# Minibinder variants against a DUF4304 protein

The target is a DUF4304 domain-containing protein from Streptococcus.

Target sequence: MNKTEFKKIVGEILKSQVFAYENKYYTFENTDLKVFVGFQKSNFENSFYINYGFLIKGIYDGKLPPYKQGLEDFGGRFIYQDLDSYNLEKITSESLVASINSNIKMLIQPAFDDGLANYFELYPHFKFLCKKRVKEYLGF

Starting binder: GTPAQRRERVAFQVAVLKIAHRRFQEKLARRRRAGYPDTDPINARLMEIIGPVGFLLAAAQRKNRRRNQ

The predicted pose of the binder on its target:
């Protein structure tokens, strides 16, 4: 699979799930949260990372700062099988589609649907990894 | 959620925690080999994270094994 085909497949799935595209990121939001999904080329192999980052609107009084990878309140990478990268030499269109759908359903949607308290119980490593401002806002 | 949805969620949780735990261990190992002491702020933080994340991974793995019964 080449880079153009990879980005097209991922982007089409995200758009079908009502993500907008703005300033290099696929985004989705409700009244409380906004998520930013972007691509990062690996420096070591013919692979991509799919990075996601959340901004919590309550921290910024509803006025979110301009987003750039690394500025998120919490986030991580999409999972492909037992990896957090997509090797373009090894993936298929079918395995990619299945992976992206799983990450949206299991990793992204619960933050919006279940609330952050329940989300951090699903993925408790974020209690250790999130920034100090997030811990203070959520009462950790 | 349904039993099937809960099993799928636990399996995904295990994958996430396993990858995170491995990456923290590998990062600390690389930094030690590069000569950073454990008093270095990044090494100290990694050491604080690895234990609790490993414990949470083991708990999630126990939940996941119930699917095989």

All structures and all effects of sequence changes given here are computed predictions, not measurements.

## 1. E8T and F24D

Made together in helix 1 of the starting binder, E8T and F24D are predicted to destabilize the complex. E8 lies against target M106 and F24 against target L129, while the shorter replacements hardly reach either partner. Binder F12 also loses contact with target S102. Reduced packing is a likely cause, though the two changes cannot be separated. The starting design remains the template, the sequence on which the next step builds.

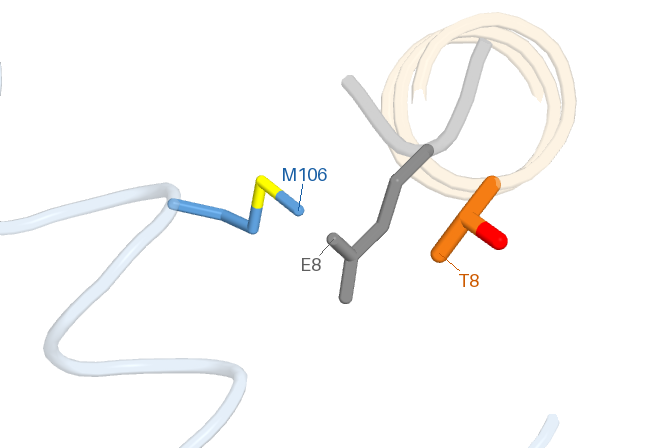
E8T beside target M106, with the old side chain in gray, the new one in orange and the target in blue. Each close-up shows one of several predicted models, with close polar atoms joined by dashes; the text follows the consensus of the predictions, so the two can differ.

## 2. Q13I

The predicted effect of Q13I, in helix 1, is a less stable complex. Glutamine hydrogen-bonds to the backbone of target L122. Isoleucine has no polar side-chain group to do so and rests against target Y123 instead, apparently a poor exchange. The template keeps Q13.

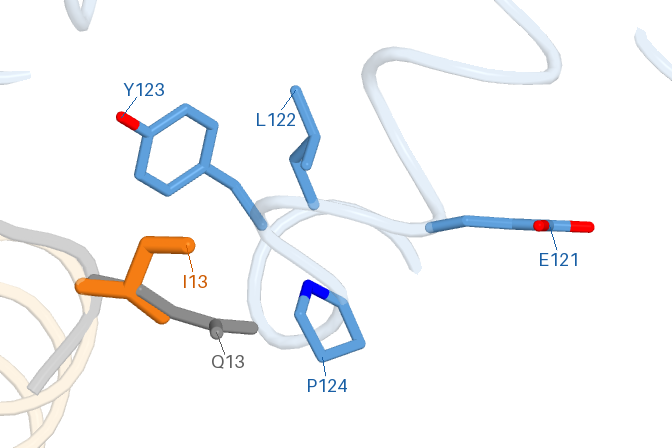
Q13I with target E121, L122, Y123 and P124.

## 3. Q13W and I49W

Q13W and I49W leave predicted stability about where it was. W13 retains the hydrogen bond to the target's L122 backbone and lies against L122 and Y123. In helix 2, W49 keeps the contact with target F128 and extends to H125. The extra aromatic surface brings no net benefit, and neither change is kept.

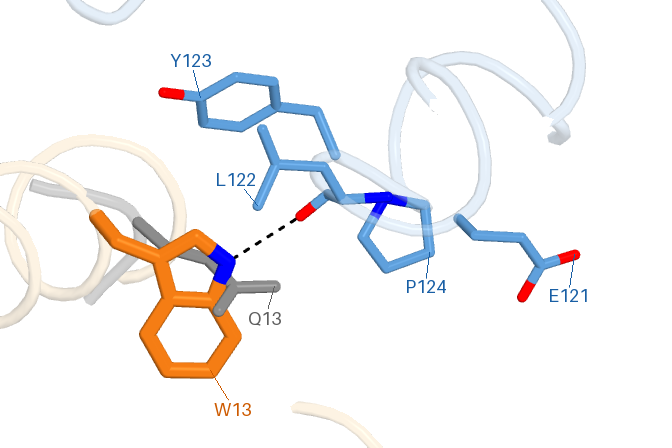
Q13W next to target residues E121 to P124.

## 4. R23M and R45S

With R23M in helix 1 and R45S in helix 2, the complex is predicted to be about as stable as before. Binder R23 forms a salt bridge with target D84 but sits near the positive R77; methionine only grazes target L129. Binder R45 hydrogen-bonds to the target's F128 backbone near the positive K135; serine makes no lasting contact. Each arginine thus carries an attraction and a repulsion, which may roughly cancel. The template stands.

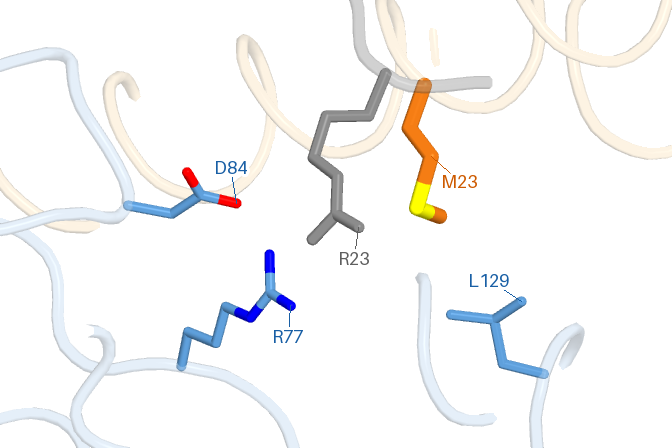
R23M with target R77, D84 and L129.

## 5. V16Y

V16Y, in helix 1, is predicted to be neutral. Valine touches target Y123, whereas the larger tyrosine reaches target I79, L107 and H125 and hydrogen-bonds to target Y52. The site evidently has room for a ring, but the contacts do not explain why filling it gains nothing. V16 stays.

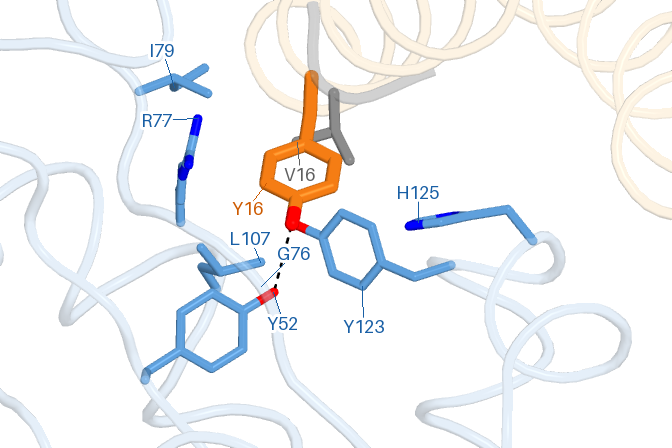
V16Y among target residues including Y52, I79, L107, Y123 and H125.

## 6. G1M and I19H

The pair G1M and I19H is predicted to stabilize the complex. Binder position 1, in a loop, has no persistent target contact before or after. In helix 1, I19 rests on the target loop residues I79, D82, L83 and D84; histidine stays against L83 and D84 and adds a hydrogen bond to the D82 backbone. Meanwhile, the salt bridge to target D84 passes from binder R23 to R22, which also comes near target R77. Position 19 is the likelier contributor, but this step does not isolate it. Both changes enter the template.

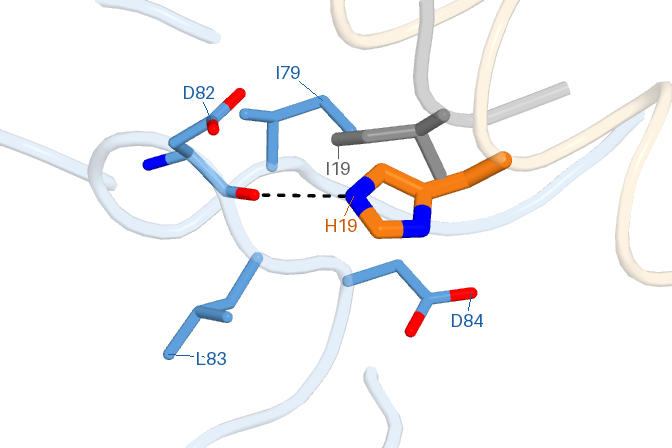
I19H against target I79, D82, L83 and D84.

## 7. F24L

A more stable complex is predicted for F24L. Both side chains contact target L129, so no new partner accounts for the gain. Leucine may simply fit this nonpolar spot better than a rigid ring, while preserving the packing that aspartate nearly loses in step 1. L24 is carried forward.

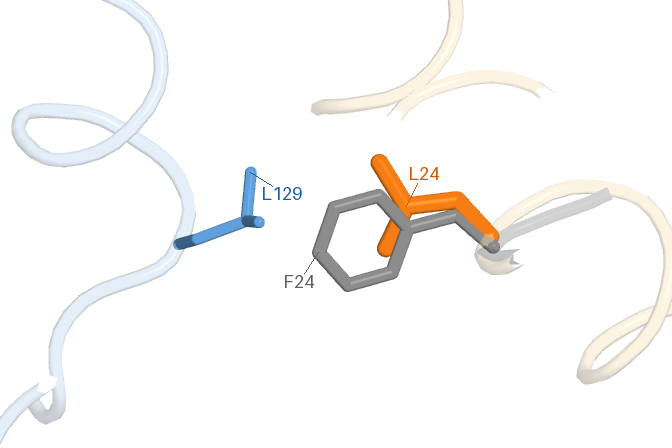
F24L beside target L129.

## 8. H19V and F55E

Combining H19V with F55E makes little difference to predicted stability. Valine gives up the hydrogen bond to the target's D82 backbone and sits against I79, L83 and D84. Binder R22 now bonds to that backbone and R23 takes over the salt bridge to target D84, which may compensate. Position 55, in helix 2, stays clear of the target in both forms. Neither change is adopted.

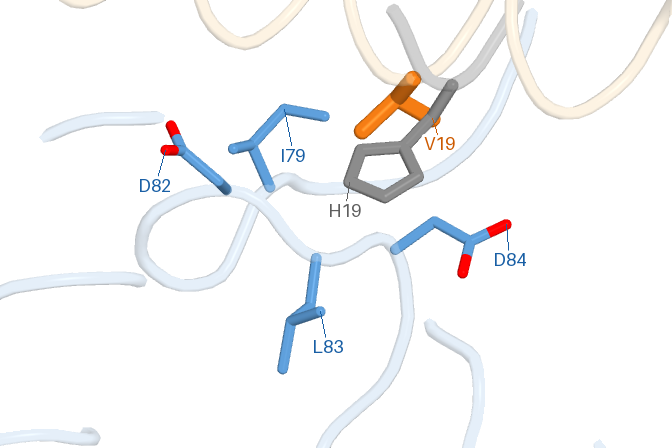
H19V with target I79, D82, L83 and D84.

## 9. F12R

F12R, in helix 1, is predicted to destabilize the complex severely. Phenylalanine nestles among target I79, N103, M106 and L107. Arginine still touches the nonpolar members of that group and hydrogen-bonds to target S102 and N103. Those bonds probably cannot repay the cost of drawing a charged group out of water into a largely hydrophobic site. F12 is retained.

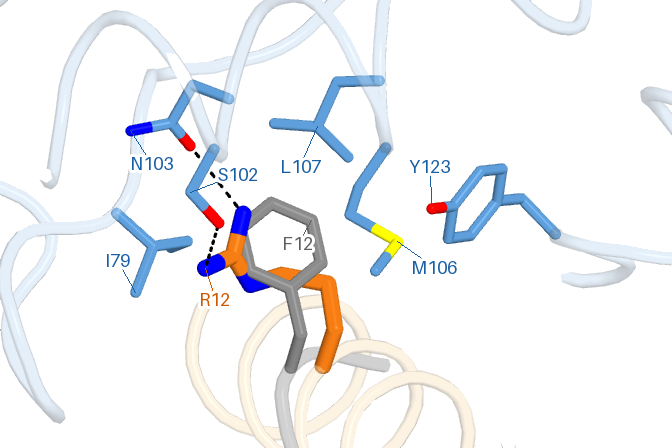
F12R amid target I79, S102, N103, M106, L107 and Y123.

## 10. H19V

On its own, H19V has no clear effect on predicted stability. Valine again trades the bond to the target's D82 backbone for contact with I79, and binder R22 loses both its salt bridge to target D84 and its proximity to target R77. Histidine's hydrogen bond therefore looks dispensable, a caution against crediting it for step 6. The template keeps H19.

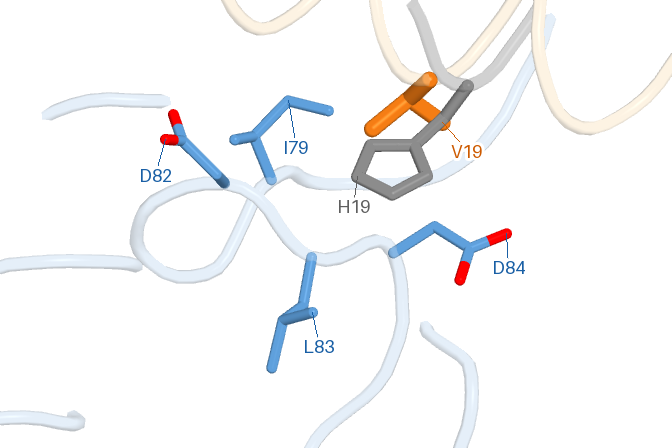
H19V facing target I79 and D82 to D84.

## 11. R22E and R23N

Changing the neighboring arginines, R22E and R23N, is predicted to destabilize the complex. E22 loses the salt bridge to target D84 and finds no other partner. N23 leaves target R77 and hydrogen-bonds to D84. Although repulsion from R77 is relieved, this stretch of the binder turns negative near an acidic target loop, which may be the greater cost. Both arginines stay.

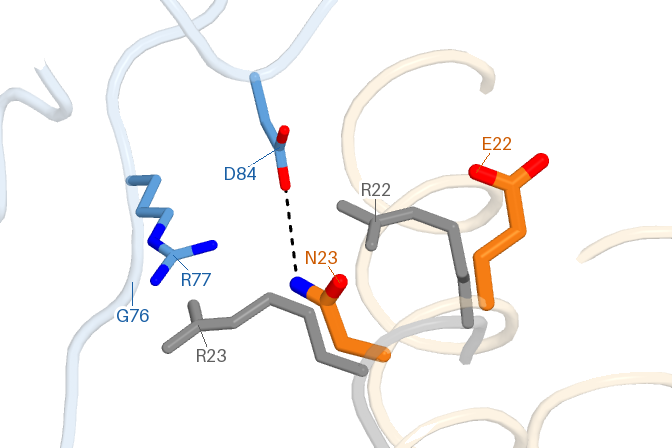
R22E and R23N with target G76, R77 and D84.

## 12. Q13F and L24M

Predicted stability falls with Q13F and L24M. In this template Q13 lies against target Y123, and phenylalanine touches both Y123 and P124; M24 keeps leucine's contact with target L129. Elsewhere, binder V16 parts from target Y123 and binder A20 from target H125. Helix 1 may be seated less well, though either change could be responsible. The pair is dropped.

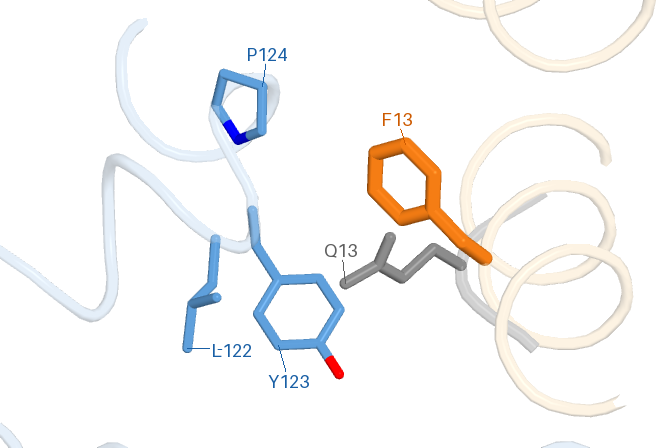
Q13F beside target L122, Y123 and P124.

## 13. R45E

The charge reversal R45E is predicted neither to stabilize nor to destabilize the complex. R45 has no consistent target contact in this template, and glutamate gains none, so charge here appears to matter little. The template is unchanged.

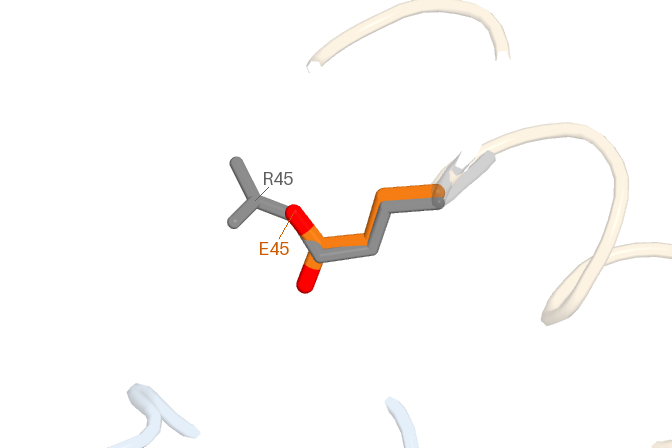
R45E, with no target residue near enough to be drawn.

## 14. L56W

In helix 2, L56W is predicted to destabilize the complex. Leucine fits against target P124, H125 and F128. Tryptophan keeps P124 and F128 but loses H125, and binder V53 comes away from target F128. The bulky ring seems to disturb the surrounding packing, and L56 remains.

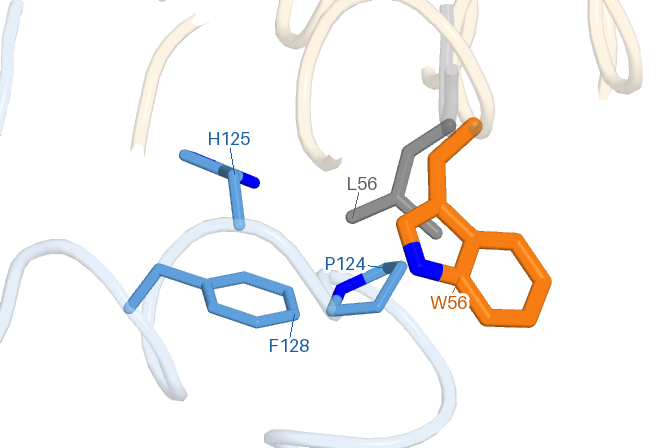
L56W against target P124, H125 and F128.

## 15. K18H and H19Y

K18H with H19Y yields a complex predicted to be less stable. Binder K18 forms a salt bridge with target D82, which the shorter, mostly neutral histidine does not replace. Y19 preserves the bond to the D82 backbone and lies along target D82, L83 and D84, but binder R22 loses its salt bridge to D84. Weaker charge pairing with this loop is a plausible cause. Neither change is kept.

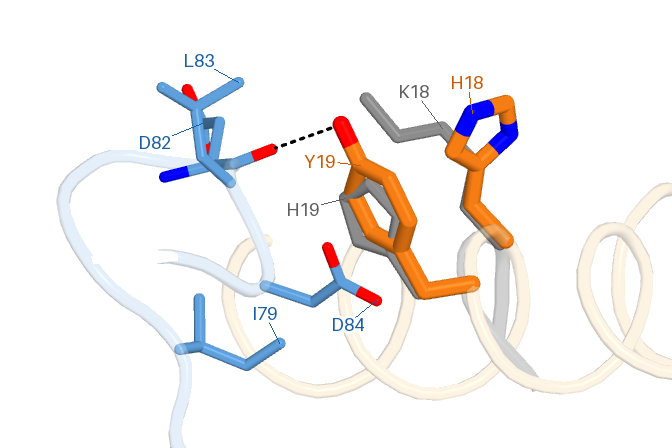
K18H and H19Y with target I79, D82, L83 and D84.

## 16. R9L and R67L

Together, R9L and R67L are predicted to stabilize the complex. Position 9, in helix 1, contacts target M106 before and after, and leucine may suit that nonpolar partner better than arginine. Binder F12 also regains contact with target Y123, and Q13 its hydrogen bond to the target's L122 backbone. Position 67, in helix 2, is outside the interface, but a contribution from it cannot be excluded. Both changes join the template.

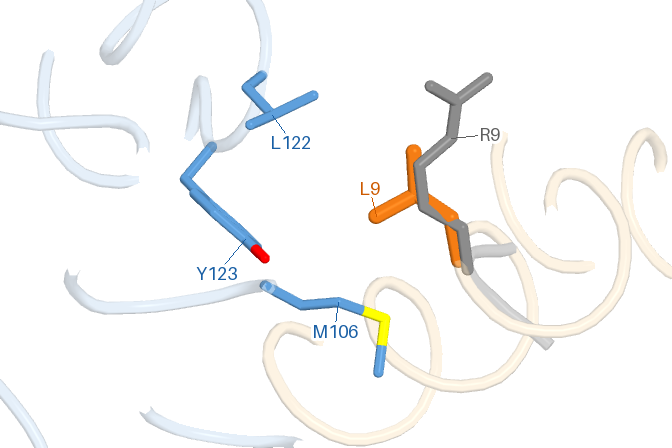
R9L with target M106, L122 and Y123.

## 17. R45A

R45A leaves predicted stability essentially unchanged. In this template R45 again hydrogen-bonds to the target's F128 backbone, close to K135. Alanine removes both the bond and the like-charge approach. As with serine and glutamate, the position appears tolerant, and the change is not adopted.

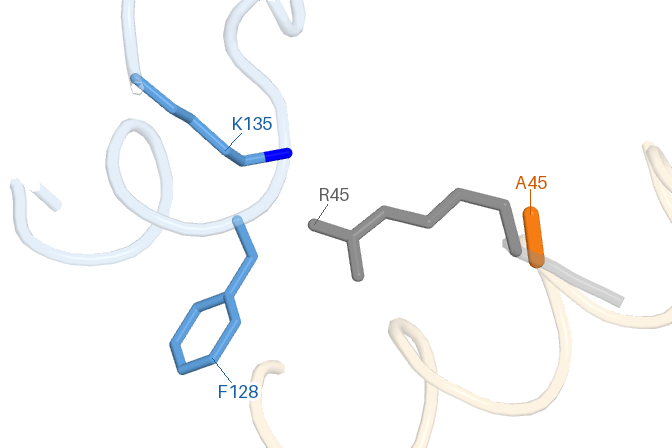
R45A near target F128 and K135.

## 18. A15F and R45W

No appreciable shift in stability is predicted for A15F with R45W. In helix 1, F15 extends alanine's contact with target I79 to Q81 and D82. W45 exchanges the bond to the target's F128 backbone for contact with L129. However, binder K18 loses its salt bridge and hydrogen bond to target D82, and binder F12 loses target Y123, perhaps offsetting the added packing. The template stands.

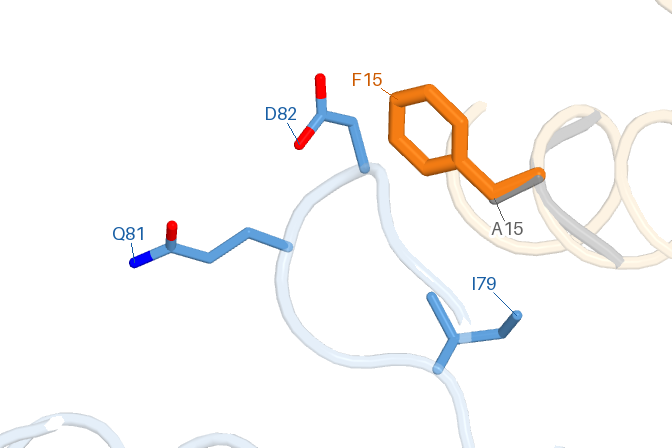
A15F beside target I79, Q81 and D82.

## The final design and what the target favors

The best design carries G1M, R9L, I19H, F24L and R67L. It is predicted to form a much more stable complex than the starting binder, and its interface is modelled with confidence.

Final binder: MTPAQRRELVAFQVAVLKHAHRRLQEKLARRRRAGYPDTDPINARLMEIIGPVGFLLAAAQRKNRRLNQ

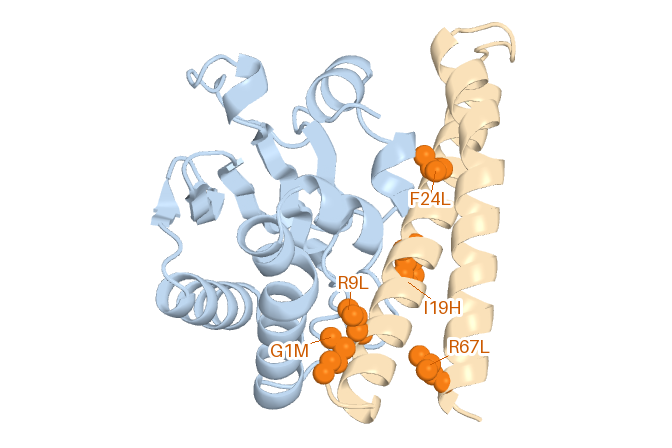
The whole final complex, with the target in pale blue, the binder in pale orange and side chains that differ from the start as orange spheres.

The predictions favor a binder with a closely fitted nonpolar face. On helix 1, F12 occupies the site formed by target I79, M106, L107 and Y123, with L9 alongside on target M106, and leucine is preferred to phenylalanine at position 24, against target L129. On helix 2, I49, P52, V53 and L56 gather around target F128, with L56 also covering target P124 and H125.

Around that face, the favored design pairs binder K18 and R22 with target D82 and D84, and keeps a hydrogen-bond donor at position 13 for the target's L122 backbone. Histidine and valine serve about equally at binder position 19, and position 45 accepts varied side chains.

The predictions argue most strongly against arginine at position 12, and also against tryptophan at 56, isoleucine at 13, and combinations that strip positive charge from beside the target's acidic loop. Larger aromatic residues at binder positions 15, 16 and 49 add contacts but bring no predicted gain in the variants tried.